A binder for this site on the D-Ala-D-Ala carboxypeptidase family metallohydrolase from Pseudoalteromonas had to cover nonpolar side chains while accommodating the charged ones beside them. The surface, built from helices and adjoining loops, placed tyrosine, methionine and leucine among arginines and lysines. The binder was a nanobody, and residues are numbered sequentially along each chain, not by an antibody scheme. None of the designs was made or assayed, and all structures and binding effects were computed.

Target sequence: MTEPSTKDFKAVELRCKCAECDRQVPNECDPYALRMLQTLRTRVGVPLVLNSAYRCANHPDEAKKEKPGTHHKGVAFDIRVPYGRLRMRIIEEALKLGAKGFGFGKTFLHIDFRMQNEATSWDYN

Starting nanobody: QLQLVESGGGLVQAGGSMRLSCAASRNDSTDIMGWHRQAPGKQRELVAKIFEEFSSYADSVKGRFTISRDNTKNTVYLQMNSLKVEDTAVYYCAAYVDSPKRTYWGQGTQVTVSS

Modelled complex:
Amino acid sequence: MTEPSTKDFKAVELRCKCAECDRQVPNECDPYALRMLQTLRTRVGVPLVLNSAYRCANHPDEAKKEKPGTHHKGVAFDIRVPYGRLRMRIIEEALKLGAKGFGFGKTFLHIDFRMQNEATSWDYN
Amino acid sequence: QLQLVESGGGLVQAGGSMRLSCAASRNDSTDIMGWHRQAPGKQRELVAKIFEEFSSYADSVKGRFTISRDNTKNTVYLQMNSLKVEDTAVYYCAAYVDSPKRTYWGQGTQVTVSS
């Protein structure tokens, strides 16, 4: 099977960045979520730089969890975008595409396509 | 106005199969569609979604349910195999429209799985 990728998001940038993987292990992004990310990029109309996408079970933020997190399920993407108009545009388009998780960092926005009815949000501080 | 009409529900024995259909009144504005269900005394839950040829499923139905669409008939299907008693619910078709932003719902179709 071909490693997941899209026109604007290459396979290597979707890979887990933990010390063990070091971007050398194929990513396991969910195909539906990845298609949503590509559609979001197209609608926003400017490049989106990812801080994080797929995380393996040994990733520090994942290993502490009792259940697989959204990054390990391959449905989450951390986008490098500070507060401002572009961030709000990304949120708007992601909501239209059915994103349900939104995490607010100072320099990045977490979005995810979890299978649930209601959207939720949090911050990282 | 977008209208969604479900059909295909009914009574089925556990282990059996059933296919639900959802006919949409318009071809446009239905890029993302899905199926939800509501069992007695429970909250409505998302079961499956489809966008283009890509689909996503709740963990409880992965491997047993398949969502598909036929754009020539403006119809979305839910093929349900290996049915369990806990699949008993009213099943609702949904279209997630973004201009104006809203979710359109069908009236629902009852699926009852007997042991």
């Amino acid at each position: 099977m071909t490693e997941p990728s899209t026109k604007d998001f290459k396979a290597v940038e979707l890979r887990c960045k933990c010390a063990e993987c070091d971007r050398q292990v194929p990513n396991e992004c969910d195909p539906y979520a990845l298609r949503m990310l590509q559609t979001l990029r197209t609608r926003v109309g400017v490049p989106l730089v990812l801080n994080s996408a797929y995380r393996c079970a040994n990733h520090p933020d994942e290993a502490k969890k009792e259940k697989p997190g959204t990054h390990h399920k391959g449905v989450a993407f951390d986008i490098r975008v500070p507060y401002g108009r572009l961030r709000m545009r990304i949120i708007e388009e992601a909501l239209k595409l059915g994103a349900k998780g939104f995490g607010f960092g100072k320099t990045f926005l977490h979005i995810d396509f979890r299978m649930q009815n209601e959207a939720t949000s949090w911050d990282y501080n | 106005q977008l209208q969604l009409v479900e059909s295909g529900g009914g009574l089925v024995q556990a282990g059996g199969s059933m296919r639900l259909s959802c006919a949409a009144s318009r071809n446009d504005s239905t890029d993302i569609m899905g199926w939800h269900r509501q069992a007695p005394g429970k909250q409505r839950e998302l079961v499956a979604k489809i966008f283009e040829e890509f689909s996503s499923y709740a963990d409880s139905v992965k491997g047993r349910f398949t969502i598909s669409r036929d754009n020539t008939k403006n119809t979305v299907y839910l093929q349900m195999n290996s049915l369990k008693v806990e699949d008993t619910a009213v099943y609702y078709c949904a279209a997630y429209v973004d201009s104006p932003k809203r979710t359109y719902w069908g009236q629902g179709t009852q699926v009852t799985v007997s042991s």

Each variant was built on the best design up to that point, termed the reference, and compared with it.

The first variant combined I32V in CDR1 with E52D in CDR2. Binder Ile32 had rested against target Met36 and Leu97, and Glu52 had formed a salt bridge with target Arg35. Predicted affinity was far lower, and no reliable complex emerged. Each side chain lost a carbon and may have fallen short of its partners, although neither mutation could be blamed individually.

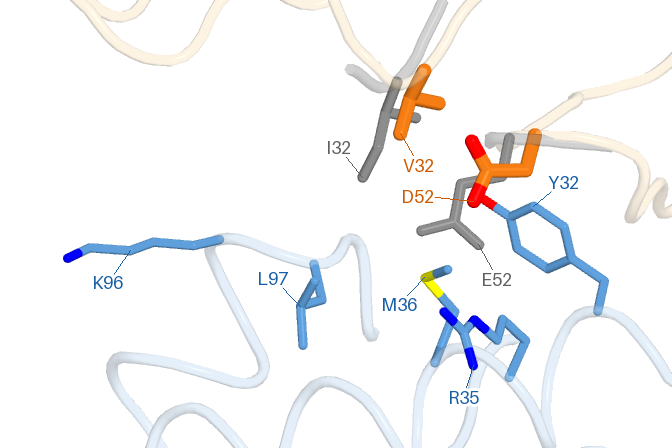
I32V and E52D near target Arg35, Met36 and Leu97, with old side chains gray, new ones orange and target residues blue. Here and below, any dashes link polar atoms that lie close in one sampled model; the text follows the consensus of the predictions, so the two can differ.

S56A removed the hydroxyl from a CDR2 serine that lay against target Tyr32. The variant underperformed severely in silico. It could not be placed on the target with confidence, so there were no contacts from which to explain the loss.

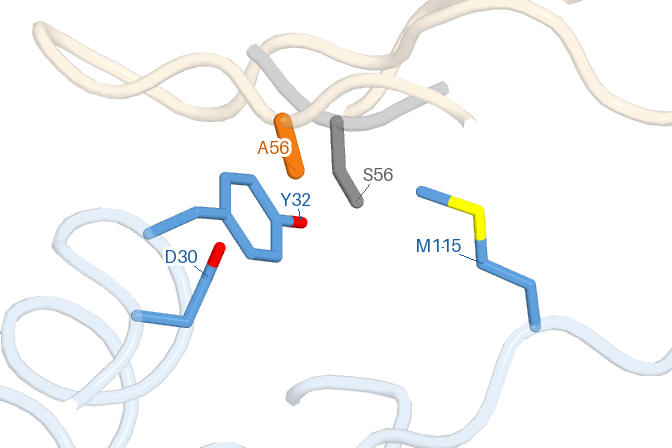
S56A with target Asp30, Tyr32 and Met115.

In CDR3, K101I replaced a lysine that only grazed target Leu95. Predicted affinity was higher, and this variant became the reference. Ile101 packed against both Leu95 and Lys96 of the target. A branched hydrocarbon probably suited the leucine and the aliphatic stem of the target lysine, while also removing a positive charge from the latter's vicinity.

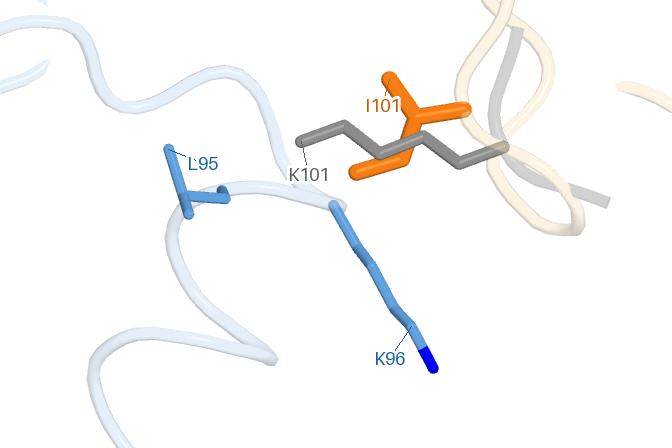
K101I beside target Leu95 and Lys96.

E52W exchanged the glutamate paired with target Arg35 for a large aromatic residue. The result was a much lower predicted affinity. Trp52 found no lasting contact with the target. Tryptophan can stack on arginine, but here the salt bridge appeared to have been surrendered with nothing in return.

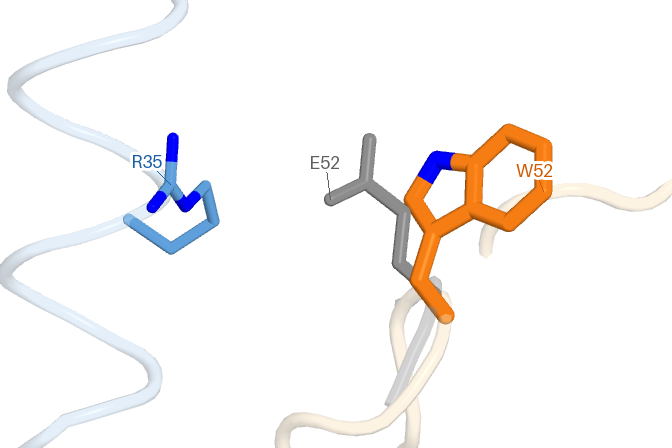
E52W beside target Arg35.

D98L altered the CDR3 aspartate that formed a salt bridge with target Arg43 and leaned on Lys96. In silico, this variant underperformed the reference by a wide margin. Leu98 touched target Lys96 and Leu97, but the bridge was gone, and binder Ile32 lost contact with target Met36. Nonpolar packing seemed a poor substitute for a polar partner to Arg43.

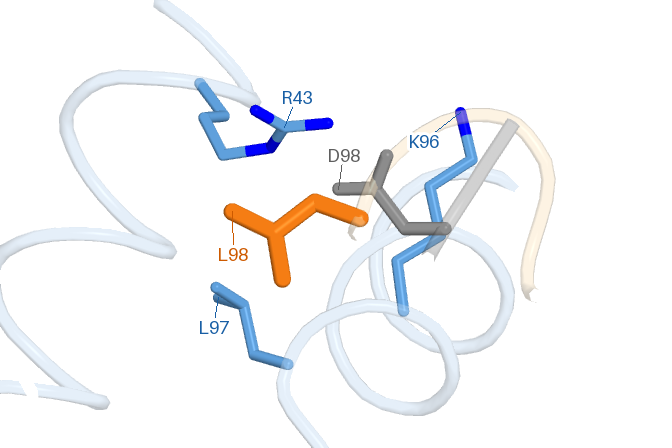
D98L with target Arg43, Lys96 and Leu97.

I32W enlarged the binder side chain that met target Met36 and Leu97. Predicted affinity was lower. Trp32 hydrogen-bonded to the backbone of target Lys96 and touched Leu97 and Gly98, while binder Lys49 gained a hydrogen bond to the backbone of target Phe113. However, the Met36 contact disappeared, as did that between binder Ile101 and target Leu95, suggesting that the new bonds did not repay the disturbed packing.

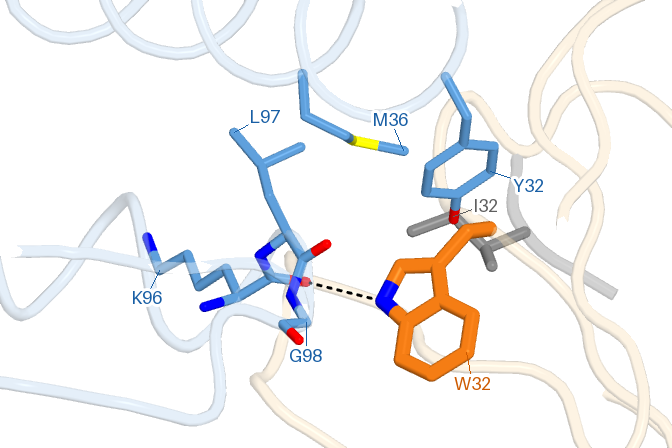
I32W among target Met36, Lys96, Leu97 and Gly98.

Binder Phe51, in CDR2, sat against target Tyr32, Arg35 and Met36, and F51W gave it a fused double ring. This variant underperformed heavily in silico and yielded no trustworthy binding geometry. The indole was plausibly too broad for the space among these helical residues.

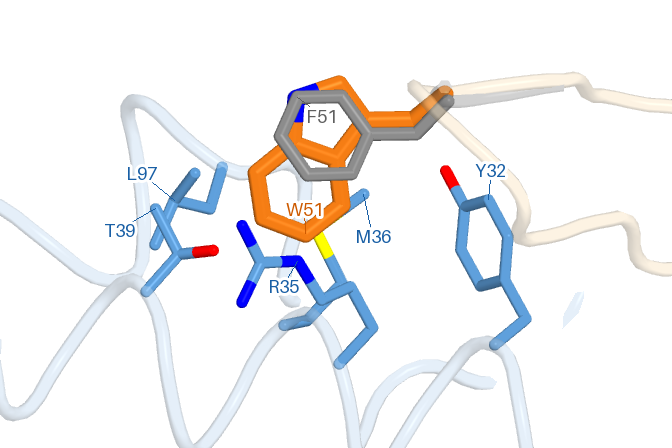
F51W laid onto the earlier design's pose, with target Tyr32, Arg35, Met36, Thr39 and Leu97.

F54Y added a hydroxyl to the CDR2 ring that covered target Pro31, Tyr32 and Arg35. Predicted affinity was essentially unchanged, and Phe54 was kept. Tyrosine met the same residues, which suggested that the shared ring supplied the packing.

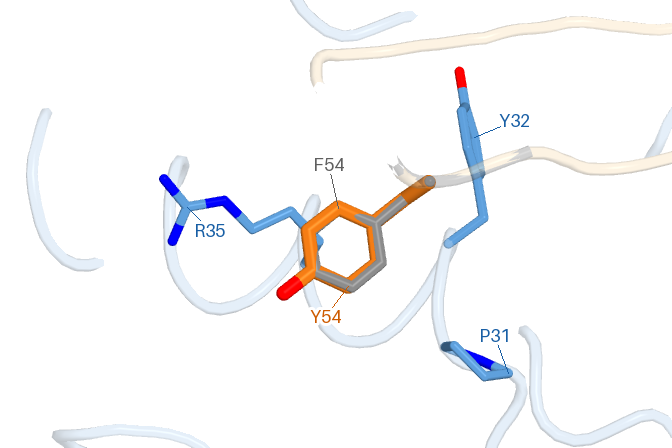
F54Y with target Pro31, Tyr32 and Arg35.

At the neighbouring position, S55G deleted a side chain in only marginal contact with target Tyr32. The variant outperformed the reference in silico and replaced it, adding Gly55 to Ile101. The glycine was just as peripheral, so contacts did not explain the gain. Glycine permits backbone angles that other residues disfavor and may have eased the CDR2 turn.

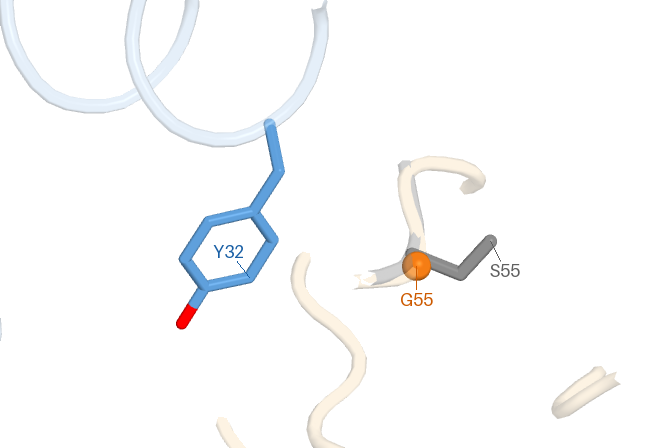
S55G near target Tyr32.

Y57F took the hydroxyl from a CDR2 tyrosine that brushed target Met115. The variant performed on a par with the reference in silico and was not retained. Phe57 remained at the fringe of the interface, where the hydroxyl apparently mattered little. Binder Lys49 came close to the like charge of target Lys100, without an evident net cost.

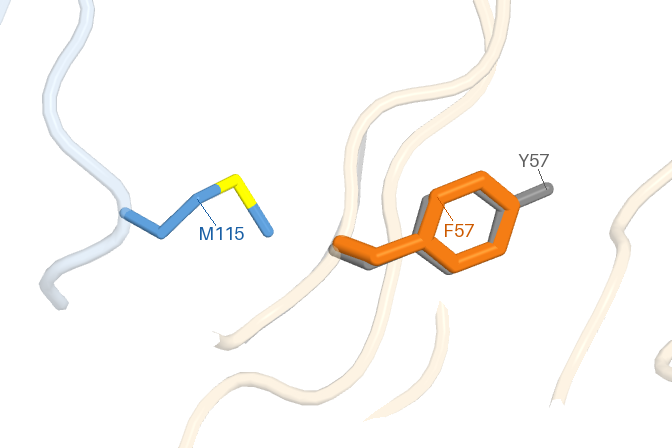
Y57F near target Met115.

S56A was then made on the reference carrying Gly55 and Ile101, in which Ser56 still touched target Tyr32. Predicted affinity held level, and the serine stayed. Ala56 contacted target Tyr32 and Met115. The contrast with the earlier severe loss suggested that the serine hydroxyl was not essential in itself, and that the mutation's effect depended on the surrounding sequence.

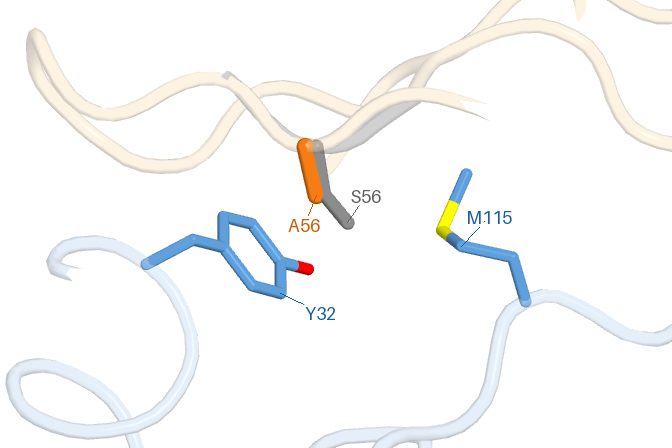
S56A with target Tyr32 and Met115.

F54Y was also repeated with glycine next door, changing the ring that lay over target Pro31, Tyr32 and Arg35. The variant matched the reference in silico and was set aside. Tyr54 preserved those contacts, and its hydroxyl again found no evident partner.

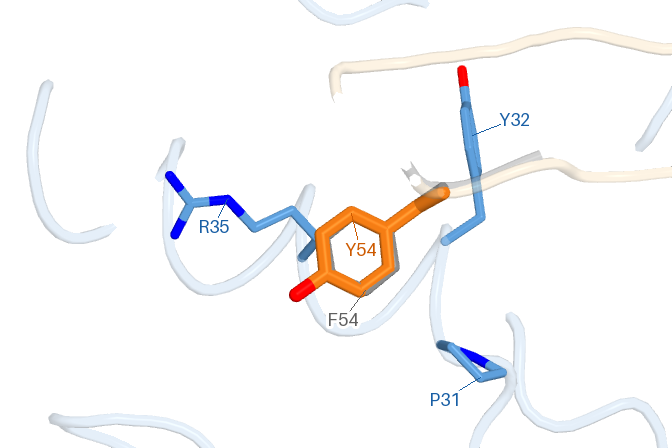
F54Y beside target Pro31, Tyr32 and Arg35.

I32L moved the branch point of the binder side chain facing target Met36 and Leu97. Little changed in predicted affinity, so isoleucine remained. Leu32 kept target Met36 but traded Leu97 for Tyr32, and binder Lys49 again approached target Lys100. A hydrocarbon of equal size appeared to be tolerated where tryptophan had been costly.

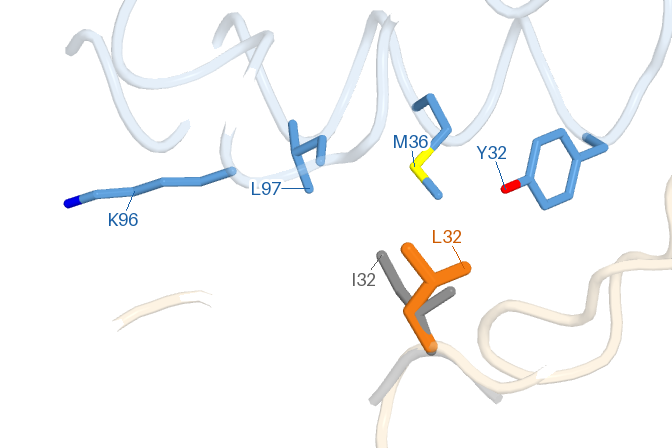
I32L among target Tyr32, Met36, Lys96 and Leu97.

The next variant paired S56M with D98Q. Ser56 had touched only target Tyr32, while Asp98 had bridged to target Arg43 and rested on Lys96. Predicted affinity was higher, and both mutations entered the reference. Met56 reached target Tyr32, Ala33, Val75 and Met115, and Gln98 hydrogen-bonded to Arg43 while keeping the Lys96 contact. The flexible methionine plausibly filled a nonpolar patch between helix and loops, but the two contributions were not separated.

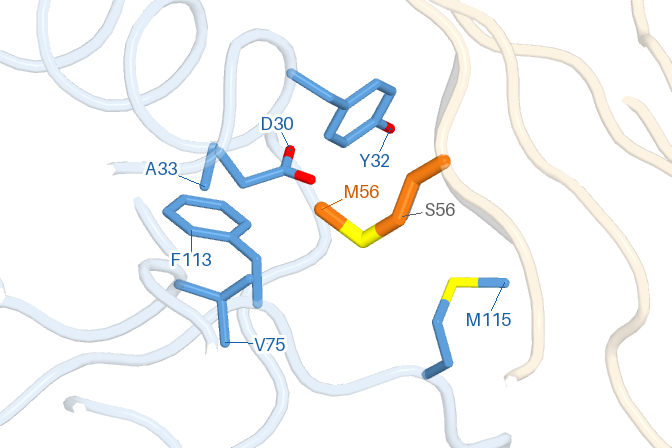
S56M among target Tyr32, Ala33, Val75 and Met115.

I101N put a polar amide in place of the isoleucine lying on target Leu95 and Lys96. This variant underperformed in silico. Asn101 made no persistent contact, and hydrogen bonds were lost from binder His36 to target Asn117 and from binder Gln98 to target Arg43. Together with the earlier lysine, this suggested that nonpolar packing at position 101 helped to steady the interface.

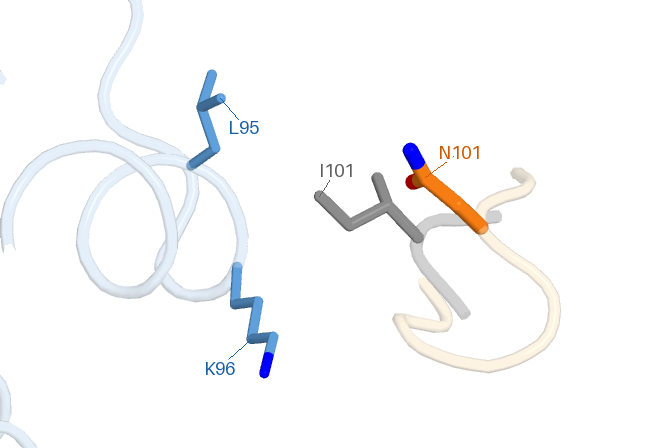
I101N beside target Leu95 and Lys96.

G55Y and Q98E were introduced together. Gly55 had scarcely met target Tyr32, whereas Gln98 had hydrogen-bonded to target Arg43 and touched Lys96. The pair gave a lower predicted affinity. Glu98 restored a salt bridge to Arg43 and kept the Lys96 contact, while Tyr55 made no more than glancing contact. Losing glycine's flexibility would fit the S55G result, but a cost from the glutamate could not be excluded.

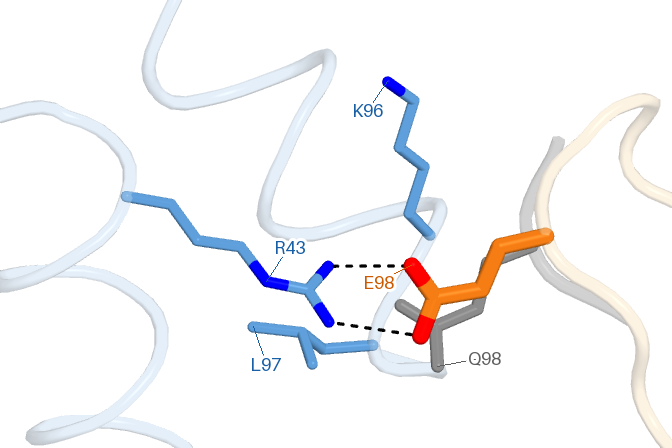
Q98E with target Arg43, Lys96 and Leu97.

Another variant combined F54Y, at the ring on target Pro31, Tyr32 and Arg35, with Y57F, at the ring skirting target Met115. It neither outperformed nor underperformed appreciably in silico, and the reference stood. Both positions kept their contacts, in keeping with the neutral effect of each mutation alone.

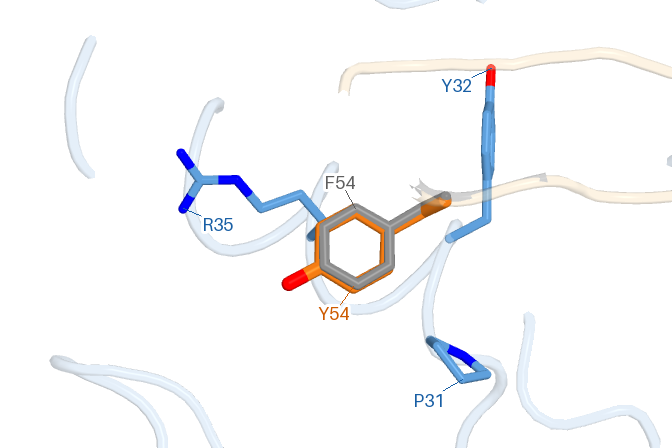
F54Y from the paired variant, with target Pro31, Tyr32 and Arg35.

F54Y was examined alone on this same reference, where Phe54 still covered target Pro31, Tyr32 and Arg35. Predicted affinity was about the same, and the mutation was not adopted. Tyr54 held the same partners, although binder Lys49 lost its contact with target Met115. The two rings thus seemed interchangeable in every background examined.

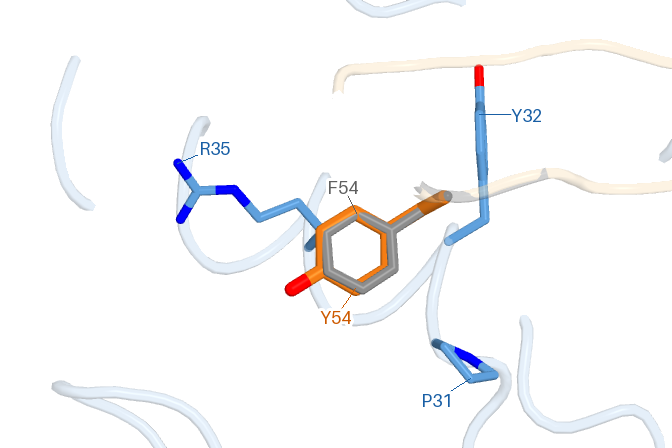
F54Y against target Pro31, Tyr32 and Arg35.

F51Y added a hydroxyl to the ring set among target Tyr32, Arg35 and Met36. The variant was comparable to the reference in silico, and Phe51 was retained. Tyr51 kept those contacts and also touched and hydrogen-bonded to target Thr39. The new bond may only have offset the cost of taking the hydroxyl out of water.

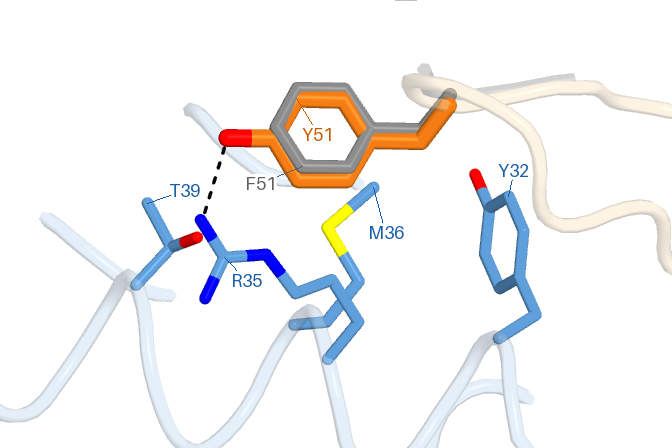
F51Y with target Tyr32, Arg35, Met36 and Thr39.

The best design overall carried S55G, S56M, D98Q and K101I. Its predicted affinity was far higher than that of the starting nanobody, and its interface was modelled with confidence.

Final nanobody: QLQLVESGGGLVQAGGSMRLSCAASRNDSTDIMGWHRQAPGKQRELVAKIFEEFGMYADSVKGRFTISRDNTKNTVYLQMNSLKVEDTAVYYCAAYVQSPIRTYWGQGTQVTVSS

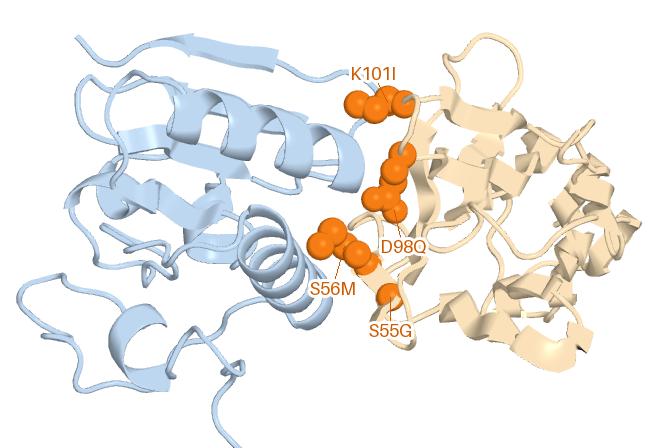
The whole final complex, with the target pale blue, the binder pale orange and the side chains that differ from the start as orange spheres.

The predictions favored a binder that covered the nonpolar surface around target Tyr32 and Met36 while giving both nearby arginines a polar partner. On the binder, this meant isoleucine or leucine at position 32 and phenylalanine or tyrosine at 51 and 54. Glu52 paired with target Arg35, and position 98 called for a side chain able to bond to target Arg43, with neutral glutamine serving in the company of Met56. That methionine extended the packing to target Val75 and Met115, Ile101 covered target Leu95 and Lys96, and glycine was preferred at 55 despite minimal contact.

The framework also took part in the modelled interface, although these positions were never varied. Binder His36 and the backbone of Arg44 bonded to target Asn117, Leu46 lay on target Met115, and Asp59 paired with target Lys73. Lys49 of CDR2, likewise unchanged, rested on target Tyr32 and Met115.

The predictions disfavored tryptophan at binder positions 32, 51 and 52, shortening 32 and 52 together, leucine at 98, lysine or asparagine at 101, and Tyr55 combined with Glu98. Alanine at 56 was neutral at best. An added hydrogen bond or salt bridge did not in itself ensure a higher predicted affinity, and the favored changes were those that left the existing packing and arginine partnerships in place.